# Side-chain changes at the interface between a nanobody and a head-tail connector protein

The target is a head-tail connector protein from Phascolarctobacterium succinatutens, and the sequence used may represent one domain of it. The modelled binding site combines a helical surface, which carries aliphatic, aromatic and polar side chains, with neighbouring loop residues. The binder is a nanobody (VHH). All structures and binding effects described here are computed, and none comes from experiment.

Target sequence: MDELLAEVKLYLRLDGDIEDTLLTGMIKAAKQYLISASGKTKTADGKDIIDDELAKLGIKMLVSHWYDHRGTEWLGSGKTPAEIGYSFKVILAHITSSGDYIC

Starting nanobody sequence: AVQLQASGGGFVQPGGSLRLSCAASGFTSSIMAMGWFRQAPGKEREFVSYIMLSGGITYYEDSVKGRFTISRDNSKNTVYLQMNSLRAEDTATYYCAAADFPSTDEEFYDYWGQGTQVTVSS

In silico complex, binder last:
Amino acid sequence: MDELLAEVKLYLRLDGDIEDTLLTGMIKAAKQYLISASGKTKTADGKDIIDDELAKLGIKMLVSHWYDHRGTEWLGSGKTPAEIGYSFKVILAHITSSGDYIC
Amino acid sequence: AVQLQASGGGFVQPGGSLRLSCAASGFTSSIMAMGWFRQAPGKEREFVSYIMLSGGITYYEDSVKGRFTISRDNSKNTVYLQMNSLRAEDTATYYCAAADFPSTDEEFYDYWGQGTQVTVSS
């Protein structure tokens, strides 16, 4: 989705198109994650969830999390990759439980 | 350099089970997901499953959902694929791969193991 890609690039403060393929892949992965974790694919009025402003914010946060943590060392030291922030978890919980979203 | 070693393949009868392992070593970078792909003779390599290394979120290709389970050890750089109710169409070379985000597209996986053969035959 070209609009969501542009919004993600703005959210990450990125110029140019050099990472467009990577970011498009991350957006696809974030949508799949959101649907899998929430069980929801649409708003109650029938829009695709990717067009919902709250869901788009969740996608931007998840993409930003993956993008910012590329190159983070965790192997061999017993460390695990950083967990997604609390604000995303609140968004996910709301989408999961709200009657504004449907399968 | 990241090195991935897949193991656990073999011959099994239809309905049987196998457990594949993928041990990762030499990590100095951003691996956030590990996954399994498979390639049957004469076919394109296809996605099987991935797991996020933080939070443990998993995803499965539809034809293996409910039969295969991907997991990892909390304290180790090892990912497992438990394959139950195996069918002849599961016969393939299974490859583990690693990426800096979870994806079903092989192009985003930067690190690959050499593969382990799974043969399901009576």

Residues are numbered sequentially along each chain, without an antibody numbering scheme. Each mutant is made from, and compared with, the best design so far, called the reference. Initially this is the starting nanobody.

## CDR3 at the helices and CDR1 at the target loop

The D105W change replaces CDR3 Asp105, which forms a salt bridge with target Lys28, with a large aromatic residue. Predicted affinity falls. The mutant cannot be placed on the target with confidence, and a likely reason is that tryptophan offers no negative charge to pair with the lysine.

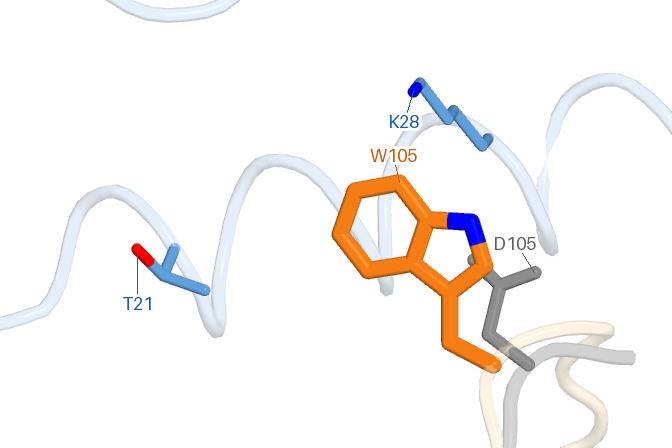
Close-up of D105W, with the old side chain in gray, the new one in orange and target Thr21 and Lys28 in blue. Here and below, any dashes link polar atoms that lie close in one sampled model; the text follows the consensus of the predictions, so the two can differ.

In CDR1, S29Y enlarges a serine that only grazes target Gly71, Thr72, Glu73 and Trp74. The change is predicted to be harmful. No reliable binding mode emerges, possibly because a phenol ring needs more room than is available beside this loop.

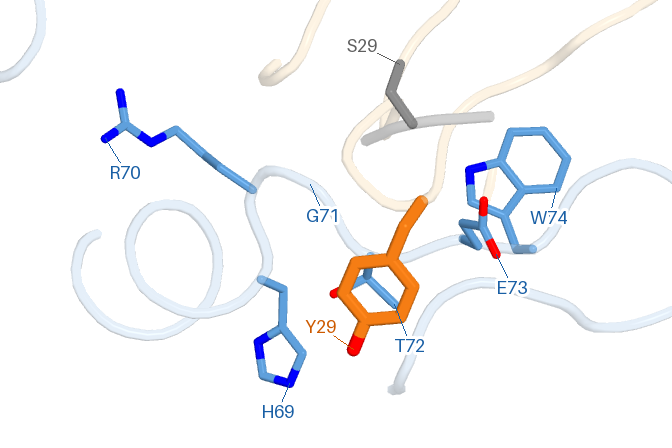
S29Y laid onto the reference pose, with the target segment from His69 to Trp74.

S29D gives the same lightly contacting serine position a short, acidic side chain. This is predicted to be harmless, though it brings no gain, and the reference keeps Ser29. The aspartate makes only marginal contact with target His69. Taken with the tyrosine mutant, this suggests that the position accepts a negative charge more readily than bulk.

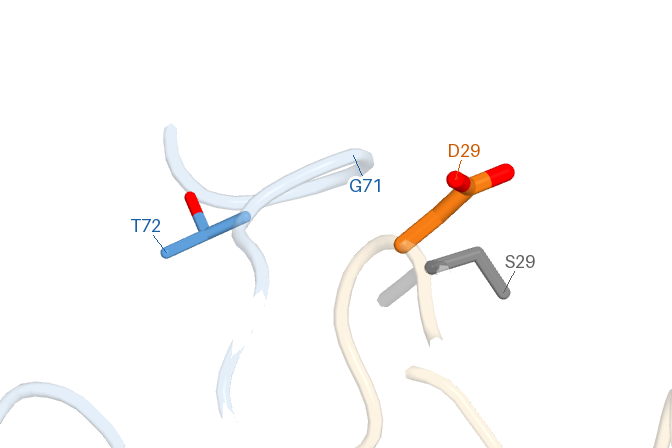
S29D shown with target Gly71 and Thr72.

Ile31 of CDR1 rests against target Trp74, and I31T makes it smaller and more polar while keeping a branched side chain. Predicted affinity falls, and the arrangement of the complex becomes uncertain. Threonine probably presents too little nonpolar surface to the indole ring.

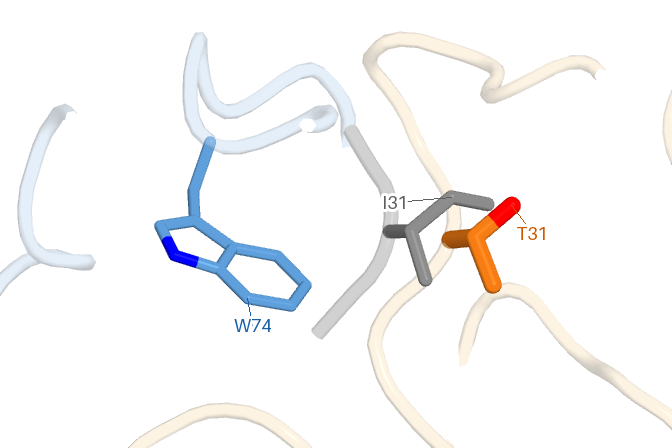
I31T shown with target Trp74.

F108N substitutes a small amide for CDR3 Phe108, whose ring lies over target Thr21 and Gly25. The substitution is predicted to be harmful, and the model yields no dependable placement of the nanobody. Glycine leaves a shallow hollow on a helix surface, which a flat ring plausibly covers better than asparagine can.

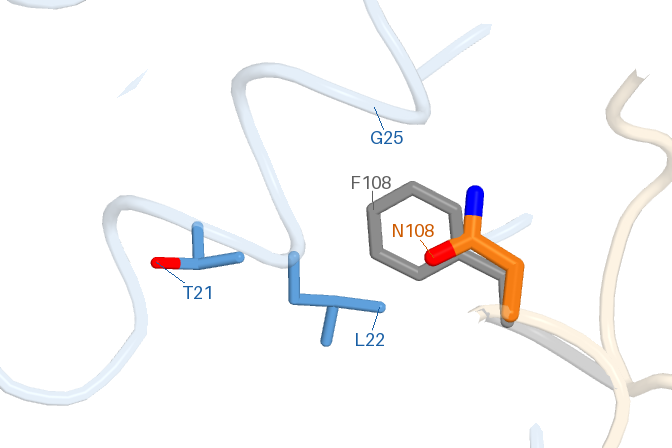
F108N superimposed on the reference pose, with target Thr21, Leu22 and Gly25.

The F27I mutant exchanges a CDR1 phenylalanine that just brushes target Leu75 for a branched aliphatic residue. Its predicted affinity falls, and its bound orientation is poorly defined. So slight an original contact does not explain the loss.

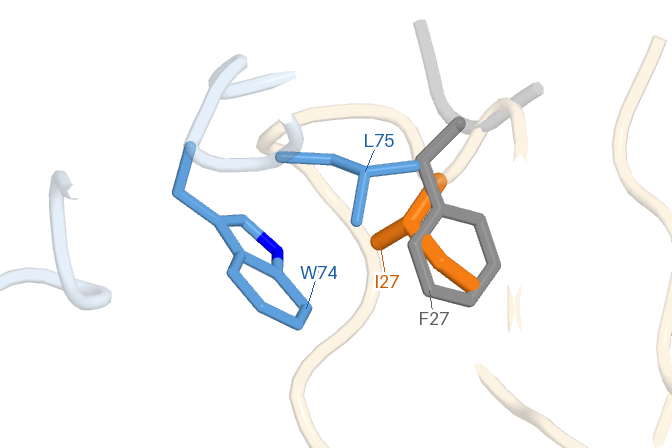
F27I overlaid on the reference pose, with target Trp74 and Leu75.

D105Q places a neutral amide at the CDR3 position that pairs with target Lys28. It is predicted to be harmful, with no well-defined complex. Glutamine and tryptophan differ greatly in size and polarity, but both lack a carboxylate, which points to charge as the useful property of Asp105 in the starting design.

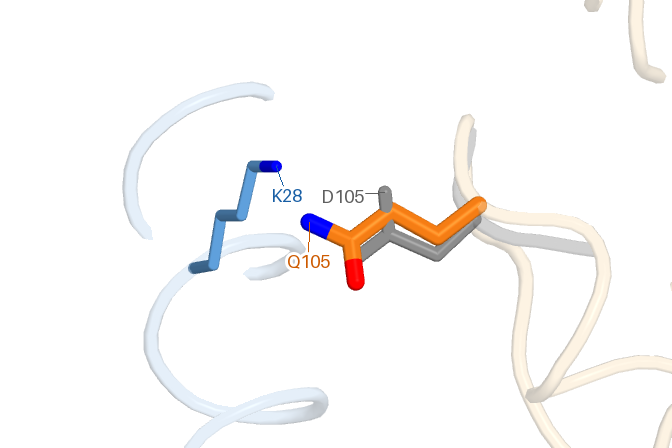
D105Q laid onto the reference pose, with target Lys28.

## The region around target His65 and the adjoining helical surface

M32Q replaces CDR1 Met32 with a polar residue of similar length. The methionine is in loose contact with target His65, Trp66, His69, Pro81 and Ala82. Predicted affinity rises, and this mutant becomes the reference. Binder Gln32 forms a hydrogen bond with target His65, so the gain probably comes from an amide that keeps the reach of methionine while providing a polar partner for the imidazole.

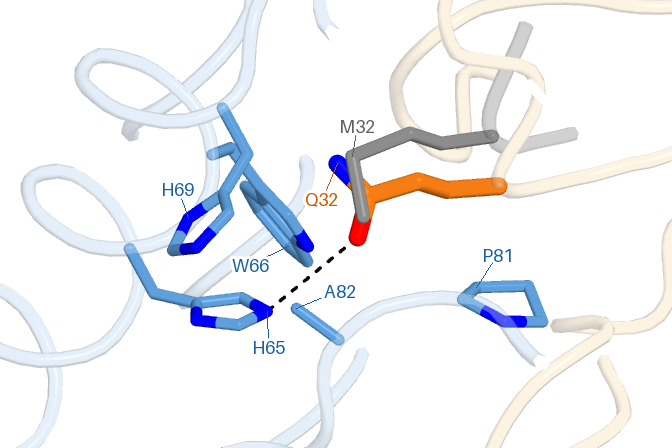
M32Q shown with target His65, Trp66, His69, Pro81 and Ala82.

In CDR2, Y59S removes a ring that, in the new reference, packs against the target's own Gln32. The change is predicted to be harmful. Ser59 scarcely reaches target Ser36. Elsewhere, binder Gln32 gains packing with target His69, and binder Thr104 gains a hydrogen bond to target Gln32, but these apparently do not make up for the lost aromatic surface.

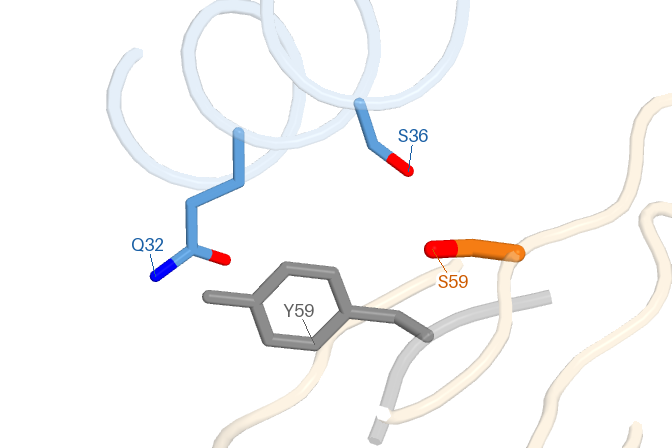
Y59S shown with target Gln32 and Ser36.

F108H puts a smaller, more polar ring in place of CDR3 Phe108, which now covers target Thr21, Leu22 and Gly25. Predicted affinity falls. His108 holds no persistent contact with the target, and the nanobody shifts. Binder Gln32 now packs against target His69, binder Ser54 hydrogen-bonds to target His65, and binder Tyr59 meets target Tyr33. Aromatic character alone seems insufficient at position 108, where the size and hydrophobicity of the phenyl ring may help hold the nanobody in place.

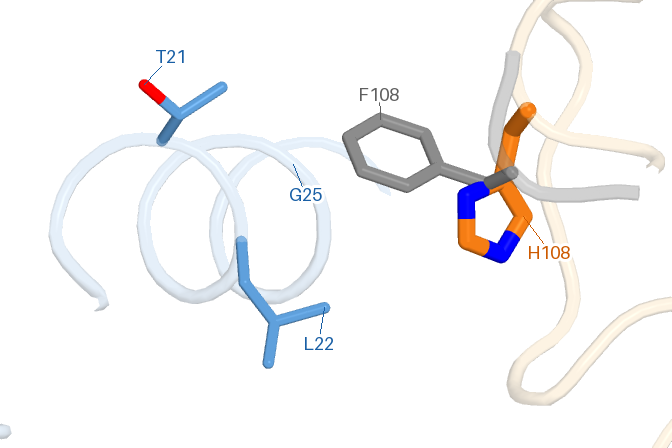
F108H shown with target Thr21, Leu22 and Gly25.

With Q32L, the CDR1 glutamine that hydrogen-bonds to target His65 becomes a branched, nonpolar residue. This is predicted to be harmful, and the mutant has no convincing bound position. Leucine cannot make the side-chain hydrogen bond. Since both leucine and methionine fare worse than glutamine, the position appears to prefer a polar tip.

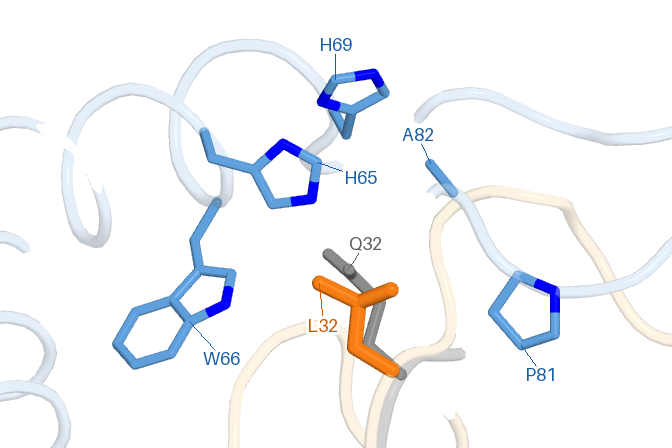
Q32L in the binder, shown with target His65, Trp66, His69, Pro81 and Ala82.

F108N recurs, this time in the M32Q background, removing the CDR3 ring from target Thr21, Leu22 and Gly25. Predicted affinity falls here too. Asn108 fails to engage the target consistently, although binder Gln32 picks up packing with target His69. The asparagine and histidine results together suggest that this helical patch needs a broad nonpolar cover.

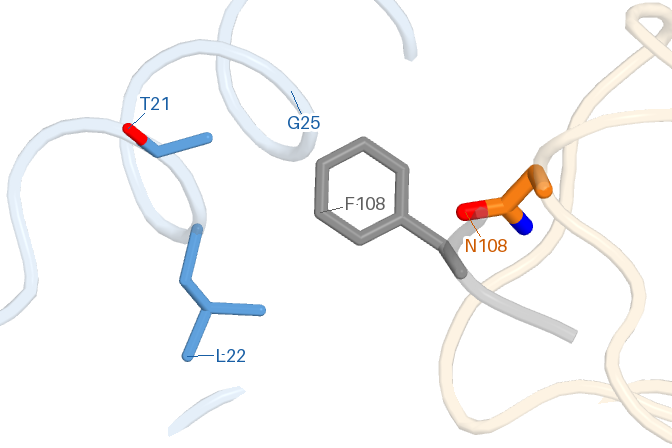
F108N in the M32Q background, with target Thr21, Leu22 and Gly25.

P102Y introduces a tyrosine at CDR3 Pro102, which sits against target Trp66. Predicted affinity falls sharply, and no trustworthy model of the complex results. Proline restricts the backbone and offers a compact ring that suits the face of an indole. Tyrosine may both loosen the loop and crowd the contact, although this mutant cannot separate the two effects.

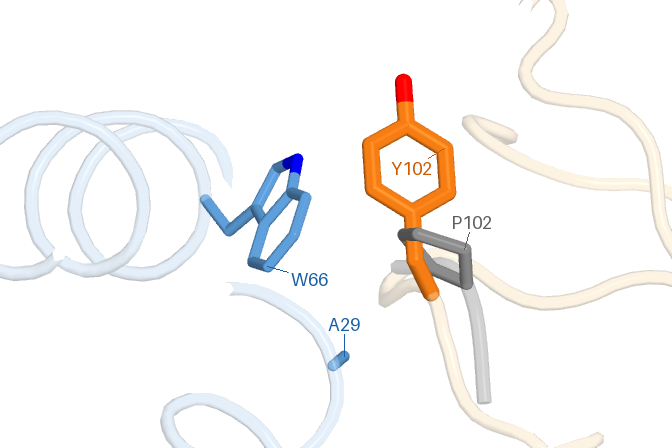
P102Y superimposed on the reference pose, with target Ala29 and Trp66.

## The CDR2 surface and the edge of CDR1

G55D adds an acidic side chain at CDR2 Gly55, which has no lasting contact with the target. The change is predicted to be helpful and is carried forward, making M32Q+G55D the reference. Asp55 both hydrogen-bonds to and packs against target Tyr33. A carboxylate is a good acceptor for a phenolic hydroxyl, and the gain probably reflects a new interaction made without giving up an existing side chain.

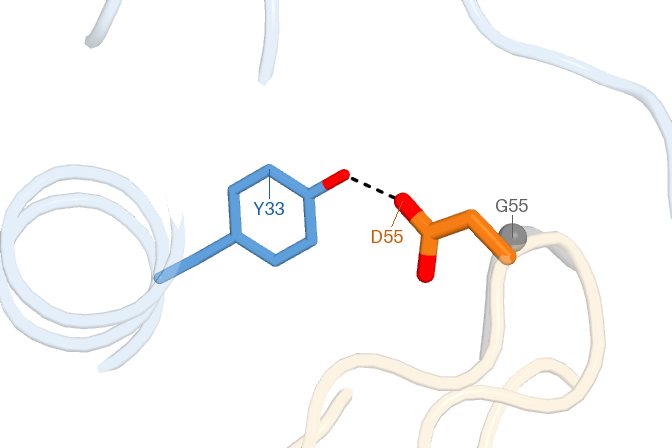
G55D shown with target Tyr33.

Nearby in CDR2, T58H replaces a threonine that lightly touches target Ser36. Predicted affinity rises, and the reference becomes M32Q+G55D+T58H. His58 makes a similarly faint contact with target Ser36, so the contacts do not account for the improvement. An indirect effect on the neighbouring binder residues Ile57 and Tyr59 is possible but not demonstrated.

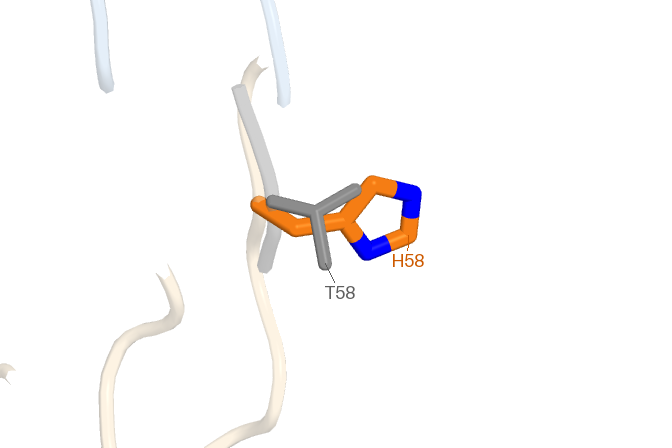
Close-up of T58H, with no target residue near enough to be drawn.

F27V shortens CDR1 Phe27, which in this reference makes no consistent contact with the target. The change is predicted to be harmless, but it offers no advantage and is not retained. Val27 only skims target Gly76. The contacts do not explain why valine is tolerated when the similar isoleucine is not. The two are tested in different backgrounds, so the difference need not lie in the side chains themselves.

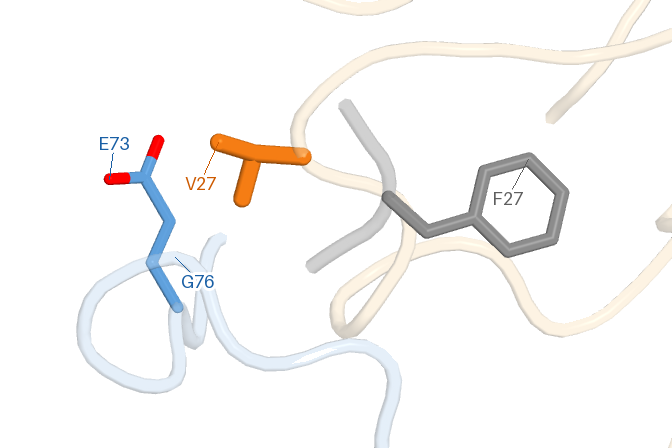
F27V shown with target Glu73 and Gly76.

## The interface as a whole

The best design is M32Q+G55D+T58H. Its predicted affinity is far above that of the starting nanobody, and its interface is modelled with confidence.

Final nanobody sequence: AVQLQASGGGFVQPGGSLRLSCAASGFTSSIQAMGWFRQAPGKEREFVSYIMLSDGIHYYEDSVKGRFTISRDNSKNTVYLQMNSLRAEDTATYYCAAADFPSTDEEFYDYWGQGTQVTVSS

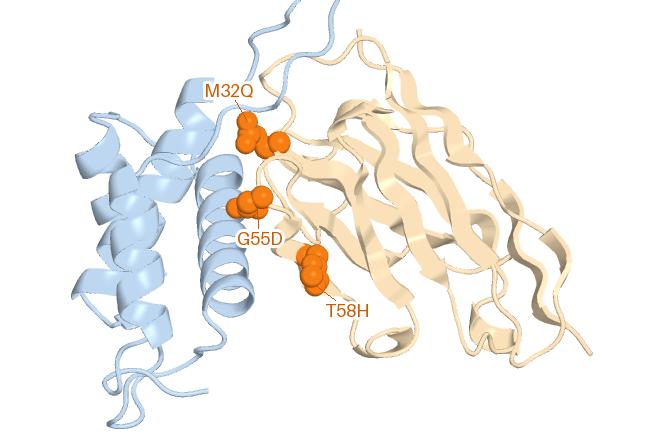
The whole final complex, with the target in pale blue, the binder in pale orange and the side chains changed by M32Q+G55D+T58H as orange spheres.

In this model, CDR3 covers much of the helical surface. Binder Phe101 packs against target Leu22, Gly25, Met26, Ala29 and Trp66, while binder Phe108 lies over target Thr21, Leu22 and Gly25. Pro102 and Asp100 of the same loop meet target Trp66 and Arg70, respectively.

CDR2 gathers Met52, Asp55 and Ile57 around target Tyr33, with Ile57 also reaching target Ala37. Its Leu53 rests on target Pro81 and its Tyr59 on target Gln32. In CDR1, Thr28 contacts target Glu73, Ser30 contacts target Gly71, and Ser29 packs against and hydrogen-bonds to target Trp74. The earlier contacts of binder Ile31, Gln32 and Asp105 are not among the main ones in the final model, so their roles there are less certain.

The predictions favor a binder that keeps a large hydrophobic ring at position 108, proline at 102 and tyrosine at 59. Phe101 also appears central, although no mutant tests it. Around this packing, they favor polar groups within reach of a partner: glutamine at 32 for target His65 and aspartate at 55 for target Tyr33. Histidine is preferred to threonine at 58 for reasons that remain unclear. Results in the starting background also support a negative charge at 105, a nonpolar side chain at 31 and a small residue at 29. The changes to avoid, by these predictions, are polar replacements at 108 or 31, leucine at 32, loss of the ring at 59 or the charge at 105, isoleucine at 27, and a bulky tyrosine at 29 or, above all, at 102.